Researcher: The target is an AraC-type arabinose-binding/dimerisation domain-containing protein from Bacilli.

Target sequence: MQVISTPYVLNERKKQAGKVFETSKAQVLNIQLKSGESIPDHFADCDVLIIVRSGIVSFTVNDETVELTSESLLHMEPKELHSLTAKEDADVVVVKIK

Starting nanobody, numbered sequentially along the chain: EVQLVESGGGLVQPGGSLRLSCAASGFIANVQMMAWYRQAPGKGRELVAGILGSGVIHYADSVKGRFTISRDNAKNTLYLQMNSLRPEDTAVYYCAALAESPVRPGNYEYYWGQGTLVTVSS

The predicted pose of the binder on its target:
């Protein structure tokens, strides 16, 4: 059993993205963004699940835009191009399924 | 410190070719993606082509078949061969790397070059 620490950092910086956990089967990142901050278009070669723990995040995937809150998950297939912008200060967990 | 330096931009006529280079220096660890982005006047910065650490490549639809991204891992250099250039390709082209921060291990950051201007006009 392992508790993975993901402390709040937005009092100190406008954005942070980091790997917080990894096994042979999965990689987990924590992304924290101040309102208005964004991550530019990019892609991964695996399935990706997006969990918003707090805030509101606008995701654009292959020219389609959706708004995520803590009430929904997003799944992206391998190679889907995506970007994101925080509409409110946001805390996001990303799970990459290898 | 991580530095990216682009070269190869310039003025070219429609149908012409240019080859962009991006030399990376400094501590670059655990590179997730290297890519070319571009920004035309009055527009946001868009991904042109990217290559993952695994070698998987993506091209924007507007450049497929005309542009080729490649990298030389021994030289830490990224290339973009641009053929059949069009006026709408006019932009500042930026090299980017998504890589582990040298000062905050485990954290990933985007590192950007200063940009190189490509102008396609008759």
């Amino acid at each position: 059993m392992q508790v993975i620490s993901t402390p709040y950092v937005l009092n100190e910086r406008k954005k942070q993205a980091g790997k917080v956990f990894e096994t042979s089967k999965a990689q987990v990142l924590n992304i924290q963004l101040k309102s208005g901050e964004s991550i530019p278009d990019h892609f991964a070669d695996c399935d990706v699940l997006i969990i918003v723990r707090s805030g509101i995040v606008s995701f654009t995937v292959n020219d389609e835009t959706v708004e995520l809150t803590s009430e929904s998950l997003l799944h992206m297939e391998p190679k889907e191009l995506h970007s994101l912008t925080a509409k409110e200060d946001a805390d996001v967990v990303v799970v990459k399924i290898k | 410190e991580v530095q990216l330096v682009e070269s190869g931009g310039g003025l070219v006529q429609p149908g012409g070719s240019l080859r962009l280079s991006c030399a990376a220096s400094g501590f670059i660890a655990n590179v997730q993606m290297m890519a070319w982005y571009r920004q035309a006047p009055g527009k946001g910065r868009e991904l042109v082509a990217g290559i993952l650490g695994s070698g998987v490549i993506h091209y924007a639809d507007s450049v497929k078949g005309r542009f080729t991204i490649s990298r030389d891992n021994a030289k830490n250099t990224l290339y973009l061969q641009m053929n059949s250039l069009r006026p709408e390709d006019t932009a500042v082209y930026y090299c980017a790397a998504l890589a582990e921060s040298p000062v905050r291990p485990g954290n990933y950051e985007y590192y950007w070059g200063q940009g190189t201007l490509v102008t396609v006009s008759s």

All structures and binding effects here are computed estimates that no experiment has checked.

What does L52M do in the binder's CDR2?

Modeller: It is predicted to bind far worse. L52 rests against target F43, A44 and D45, whereas methionine keeps only F43. Binder R104 also loses its hydrogen bond to target Q16, and binder Y108 leaves target L29. Leucine's branched shape probably fits this loop better.

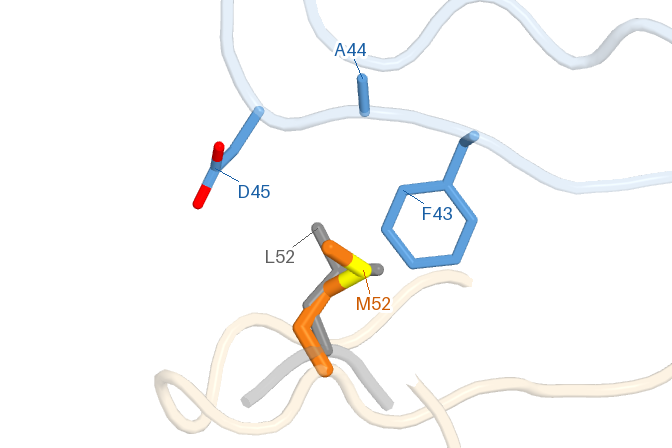
L52M, with the old side chain in gray, the new one in orange, and target F43, A44 and D45 in blue. In every panel, a dashed line is a polar contact in that particular model; a bond that most other predictions lack is treated as absent in the text.

Researcher: And L52R at the same position?

Modeller: Predicted affinity decreases sharply. The mutant cannot be placed reliably on the target, so its contacts are unknown. A long, charged side chain may be a poor replacement for leucine's compact hydrophobic one.

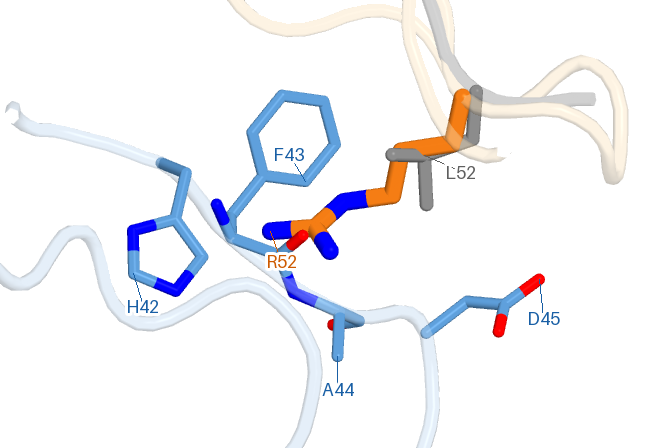
L52R laid onto the reference's pose, beside target H42, F43, A44 and D45.

Researcher: What about Y108W in CDR3?

Modeller: It is predicted to weaken binding. The backbone hydrogen bond to target A17 and the contact with L29 survive, but the larger ring trades target K19 for Q27. Binder R104 also loses its bond to target Q16. Leaving K19 may be part of the cost.

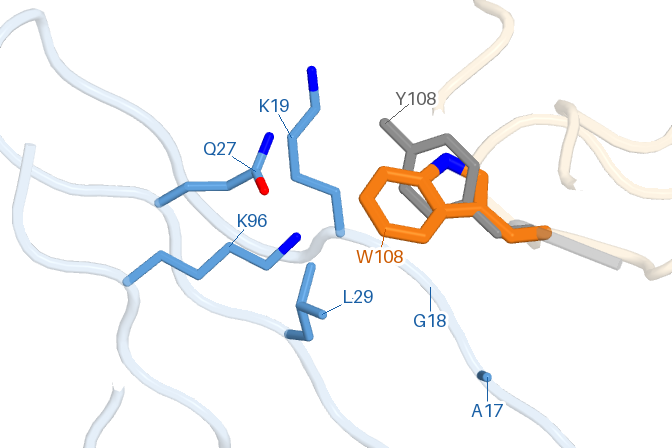
Y108W among target A17, G18, K19, Q27, L29 and K96.

Researcher: How does G106N, also in CDR3, fare?

Modeller: It is predicted to bind better and becomes the reference. Glycine offers only a backbone hydrogen bond to target K19. Asparagine keeps that bond and also leans against the lysine, which plausibly explains the gain.

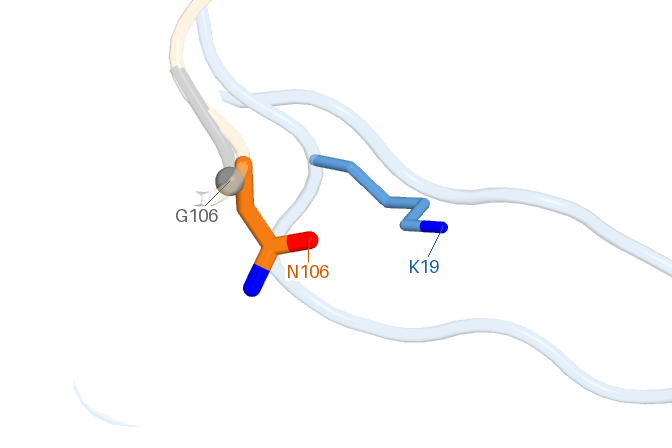
G106N beside target K19.

Researcher: What happens with L52P in CDR2?

Modeller: It is predicted to be very harmful. No dependable binding arrangement emerges to compare with leucine's contacts at target F43, A44 and D45. Proline has less reach and restricts the backbone, so it may distort CDR2.

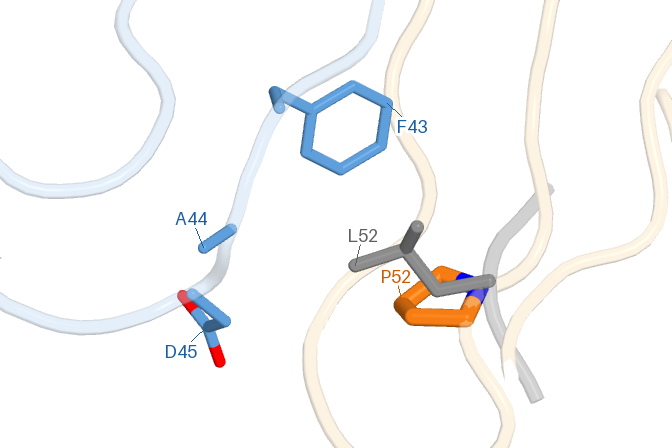
L52P with target F43, A44 and D45.

Researcher: What if V56A in CDR2 is combined with Y108R in CDR3?

Modeller: The pair is predicted to bind worse. Alanine retains valine's contact with target D45. Arginine keeps target A17 and L29 and hydrogen-bonds to Q27, but leaves K19 and brings its positive charge near K96. Binder L47 gains target L81, while binder Y110 loses target I39. Repulsion could contribute, but neither substitution can be blamed alone.

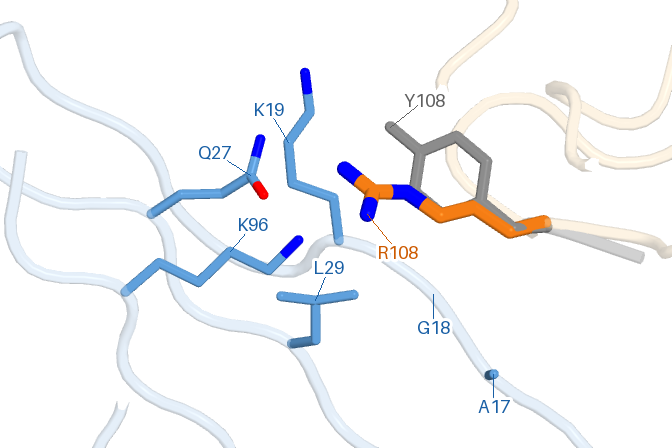
Y108R among target A17, G18, K19, Q27, L29 and K96.

Researcher: What does R104Y do in CDR3?

Modeller: Predicted affinity is about unchanged, so R104 stays. Arginine lies against target R13 despite their shared positive charge. Tyrosine preserves that contact without the charge, and binder L47 picks up target L81. Relieving the apparent repulsion seems to offer little.

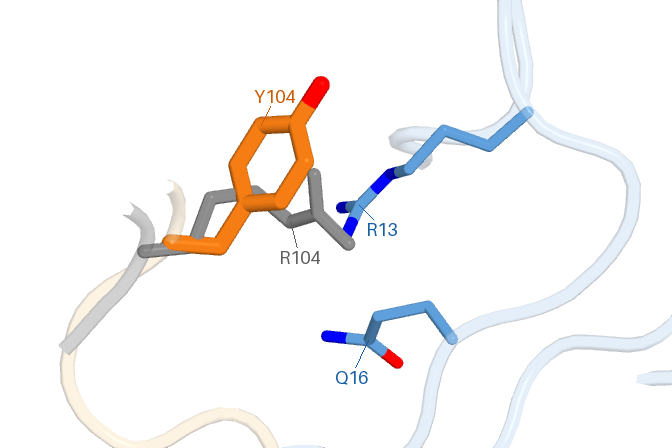
R104Y near target R13 and Q16.

Researcher: And the charge reversal, R104D?

Modeller: It is predicted to be harmful. Aspartate only grazes target R13 and Q16, and binder N106 stops leaning on target K19, although binder L47 gains target L81 and binder N107 bonds to the backbone of target A17. Reaching R13 appears to matter more than complementing its charge.

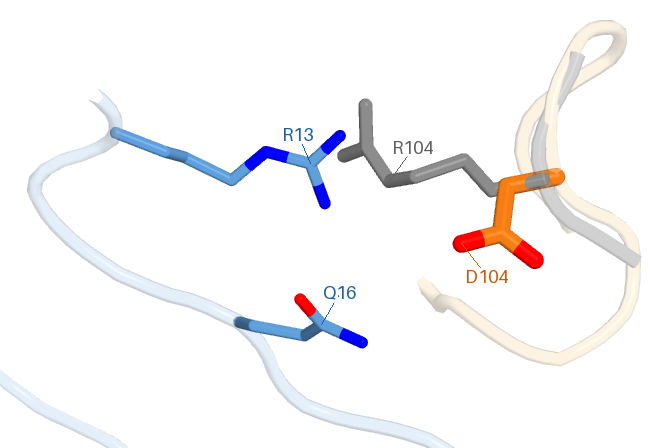
R104D near target R13 and Q16.

Researcher: How about N107I in CDR3?

Modeller: Predicted affinity increases, and this mutant becomes the reference, with G106N retained. Both side chains contact target Q16, and binder Y110 loses target I39, so the contacts do not explain the gain. A beta-branched residue might favor the extended backbone that pairs with this target strand.

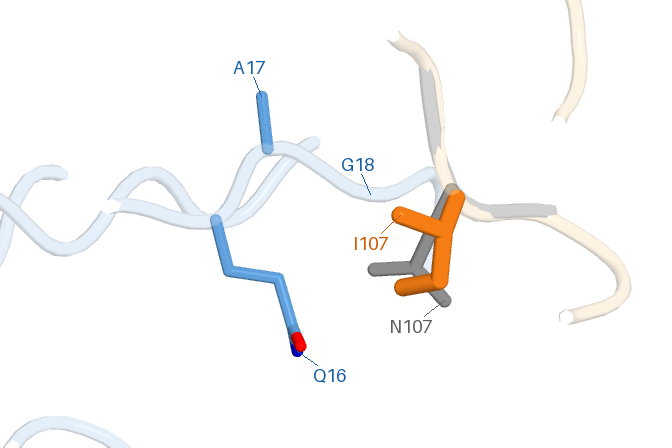
N107I alongside target Q16, A17 and G18.

Researcher: What does R104D do with I107 in place?

Modeller: It is again predicted to weaken binding. Arginine contacts target R13 and hydrogen-bonds to Q16 here, while aspartate holds no lasting contact. Binder Y108 gains a hydrogen bond to target Q27, but binder N106 again loses its packing against target K19. Aspartate is probably too short.

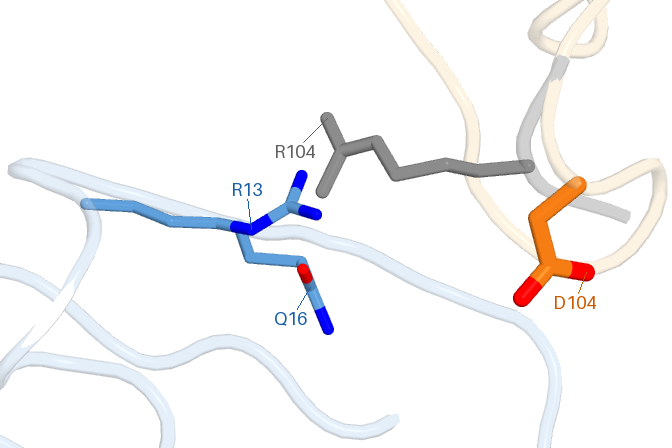
R104D in the I107 background, with target R13 and Q16.

Researcher: What about G50L in CDR2?

Modeller: It is far inferior by the score. Glycine scarcely meets target F43, whereas leucine presses against H42 and F43. Other contacts appear, including a salt bridge from binder E109 to target R13. However, binder M33, L52 and V56 lose target F43, A44 and D45, respectively. The added bulk seems to unseat its neighbors.

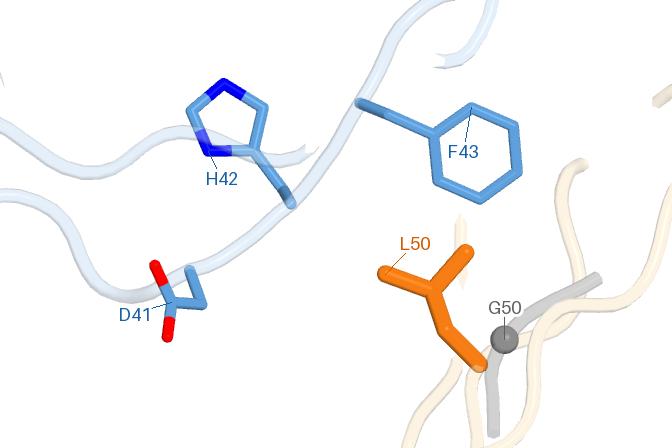
G50L facing target D41, H42 and F43.

Researcher: How do H58A in CDR2 and Y110F in CDR3 do together?

Modeller: They are predicted to strengthen binding, and both enter the reference. Alanine keeps histidine's contact with target F43 but gives up L81. Phenylalanine sits on target P40 as tyrosine does, without the hydroxyl. Binder L47 now meets target D41, and the backbone of binder I57 hydrogen-bonds to target K79. The binder may settle more favorably, but neither substitution can take the credit alone.

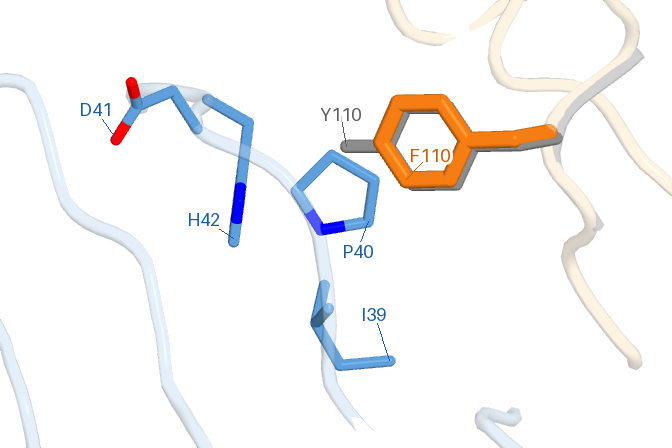
Y110F with target I39, P40, D41 and H42.

Researcher: What follows from A58Y?

Modeller: It is predicted to bind about equally well, so alanine stays. Tyrosine adds target L81 to the existing F43 contact. Binder Q32 also bonds to target K96, and binder F110 reaches target H42. The site apparently has room for a ring without needing one.

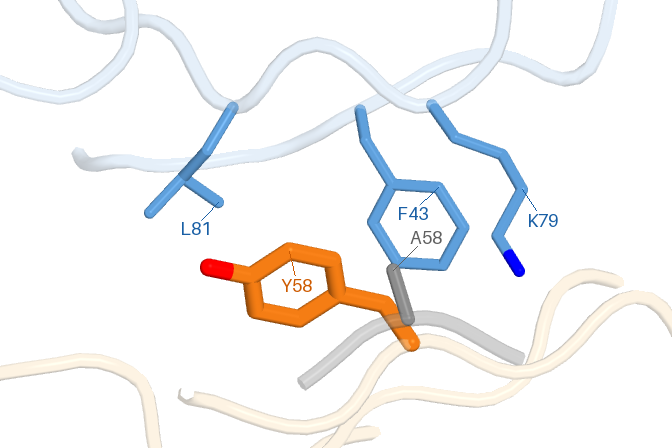
A58Y beside target F43, K79 and L81.

Researcher: And I107V in CDR3?

Modeller: It is predicted to be harmless, with no gain, and the reference keeps isoleucine. Both residues lie against target Q16. Both are also hydrophobic and beta-branched, so that shared character may matter more than isoleucine's extra carbon.

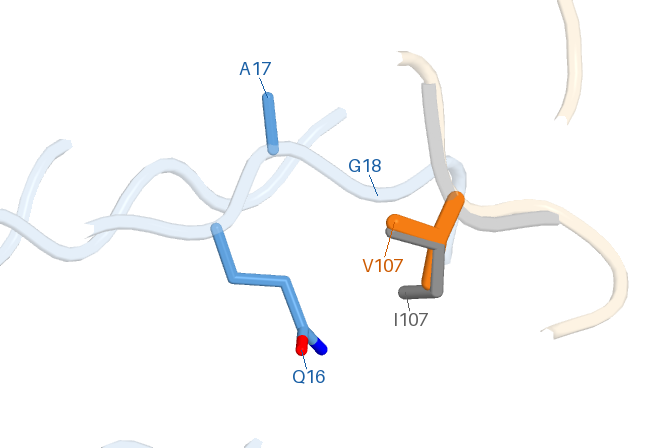
I107V alongside target Q16, A17 and G18.

Researcher: What does I51L do in CDR2?

Modeller: Predicted affinity stays about level, and I51 remains. Either residue merely brushes target F43, so moving the side chain's branch point probably changes little at the interface.

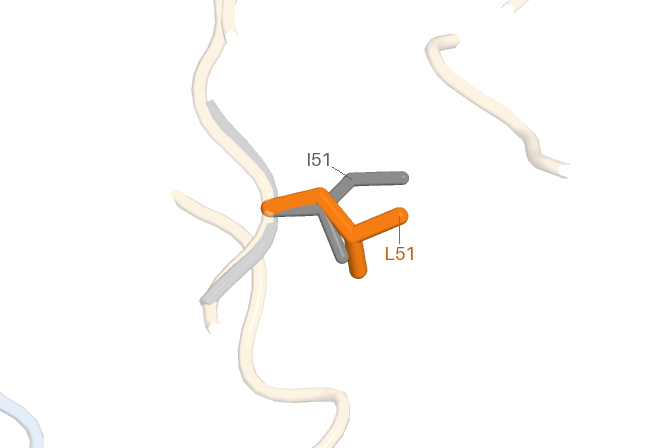
I51L, with no target residue close enough to be drawn.

Researcher: How does Y108L in CDR3 compare?

Modeller: It is predicted to bind about as well, and tyrosine is kept. Leucine preserves the backbone bond to target A17 and the contact with K19, but loses L29. Binder E100 gains packing and a salt bridge with target K19, which may compensate. Unlike tryptophan and arginine, leucine stays on K19, suggesting that this contact matters more than an aromatic ring.

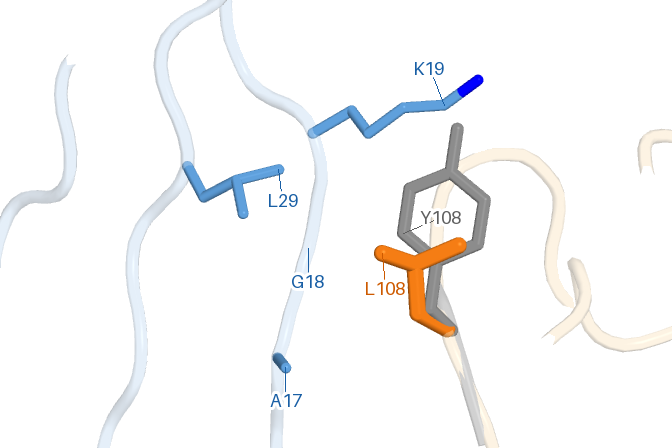
Y108L among target A17, G18, K19 and L29.

Researcher: And F110L, further along CDR3?

Modeller: Predicted affinity decreases. Leucine still touches target P40, but the binder's framework residue W112 no longer does. Aromatic rings stack well against proline, and one at position 110 may also help keep W112 in contact.

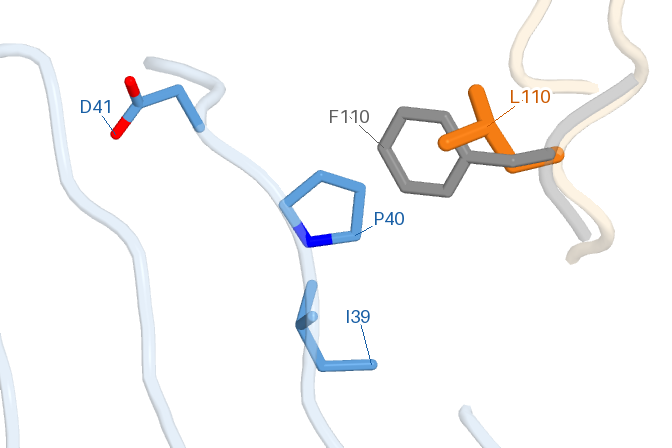
F110L with target I39, P40 and D41.

Researcher: What about A58K in CDR2?

Modeller: It is predicted to be neutral, so alanine remains. Lysine keeps target F43, extends to K79 and L81, and hydrogen-bonds to the K79 backbone, while binder F110 gains target H42. The cost of ordering a flexible, charged side chain may offset these additions.

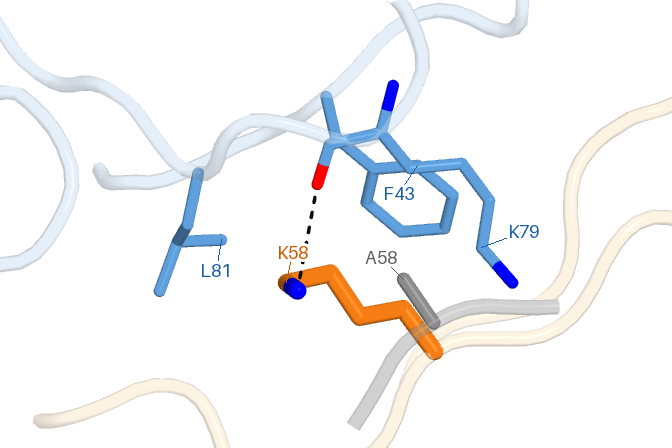
A58K beside target F43, K79 and L81.

Researcher: What does I28L do in CDR1?

Modeller: It is comparable by the score and is not carried forward. Neither isoleucine nor leucine makes a persistent contact with the target, which fits the lack of effect.

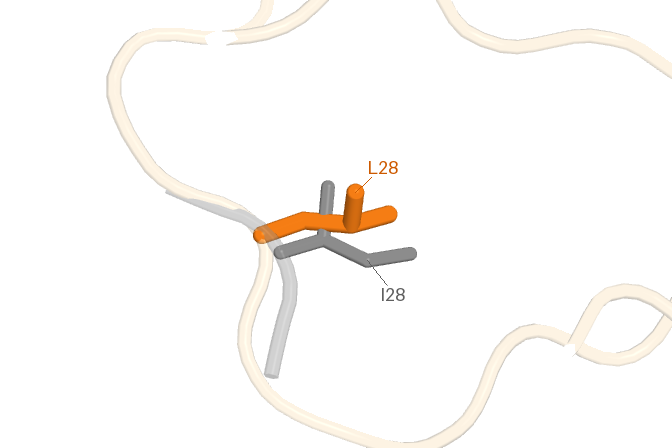
I28L, with no target residue near enough to show.

Researcher: Which design is best overall?

Modeller: The reference carrying H58A, G106N, N107I and Y110F. It is predicted to bind far better than the start, and its interface is modelled with confidence.

Its sequence: EVQLVESGGGLVQPGGSLRLSCAASGFIANVQMMAWYRQAPGKGRELVAGILGSGVIAYADSVKGRFTISRDNAKNTLYLQMNSLRPEDTAVYYCAALAESPVRPNIYEFYWGQGTLVTVSS

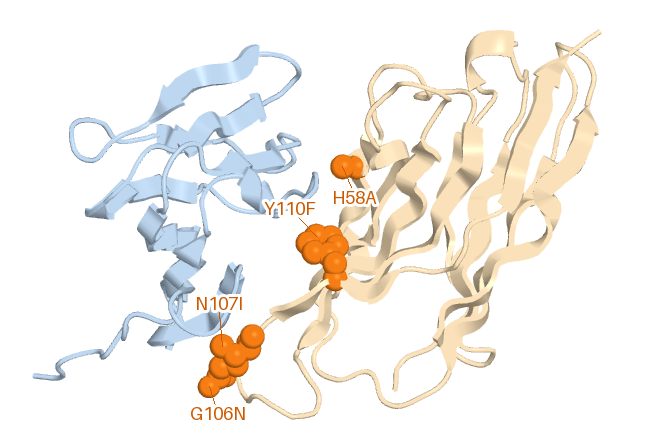
The whole final complex, with the target in pale blue, the binder in pale orange, and side chains that differ from the start as orange spheres.

Researcher: What does this target want from a binder?

Modeller: The predictions favor a CDR3 whose backbone pairs with target A17 and K19. Along that stretch of the binder, they favor asparagine over glycine at 106, isoleucine or valine at 107, and a residue at 108 that stays against target K19, such as tyrosine or leucine. Binder position 104 does best with enough length to reach target R13, as arginine and tyrosine have.

On the target loop from P40 to D45, they favor an aromatic residue at binder position 110, leucine at 52 and glycine at 50. Binder M33, Y37, S54 and W112 also contact this loop, though no mutant tests them. Binder position 58 accepts alanine, tyrosine or lysine, and 28 and 51 tolerate leucine.

The predictions argue against methionine, arginine or proline at 52, leucine's bulk at 50, aspartate at 104, tryptophan at 108, leucine at 110, and V56A combined with Y108R. They favor preserving the fit around target F43, A44 and D45 over adding contacts that disturb it.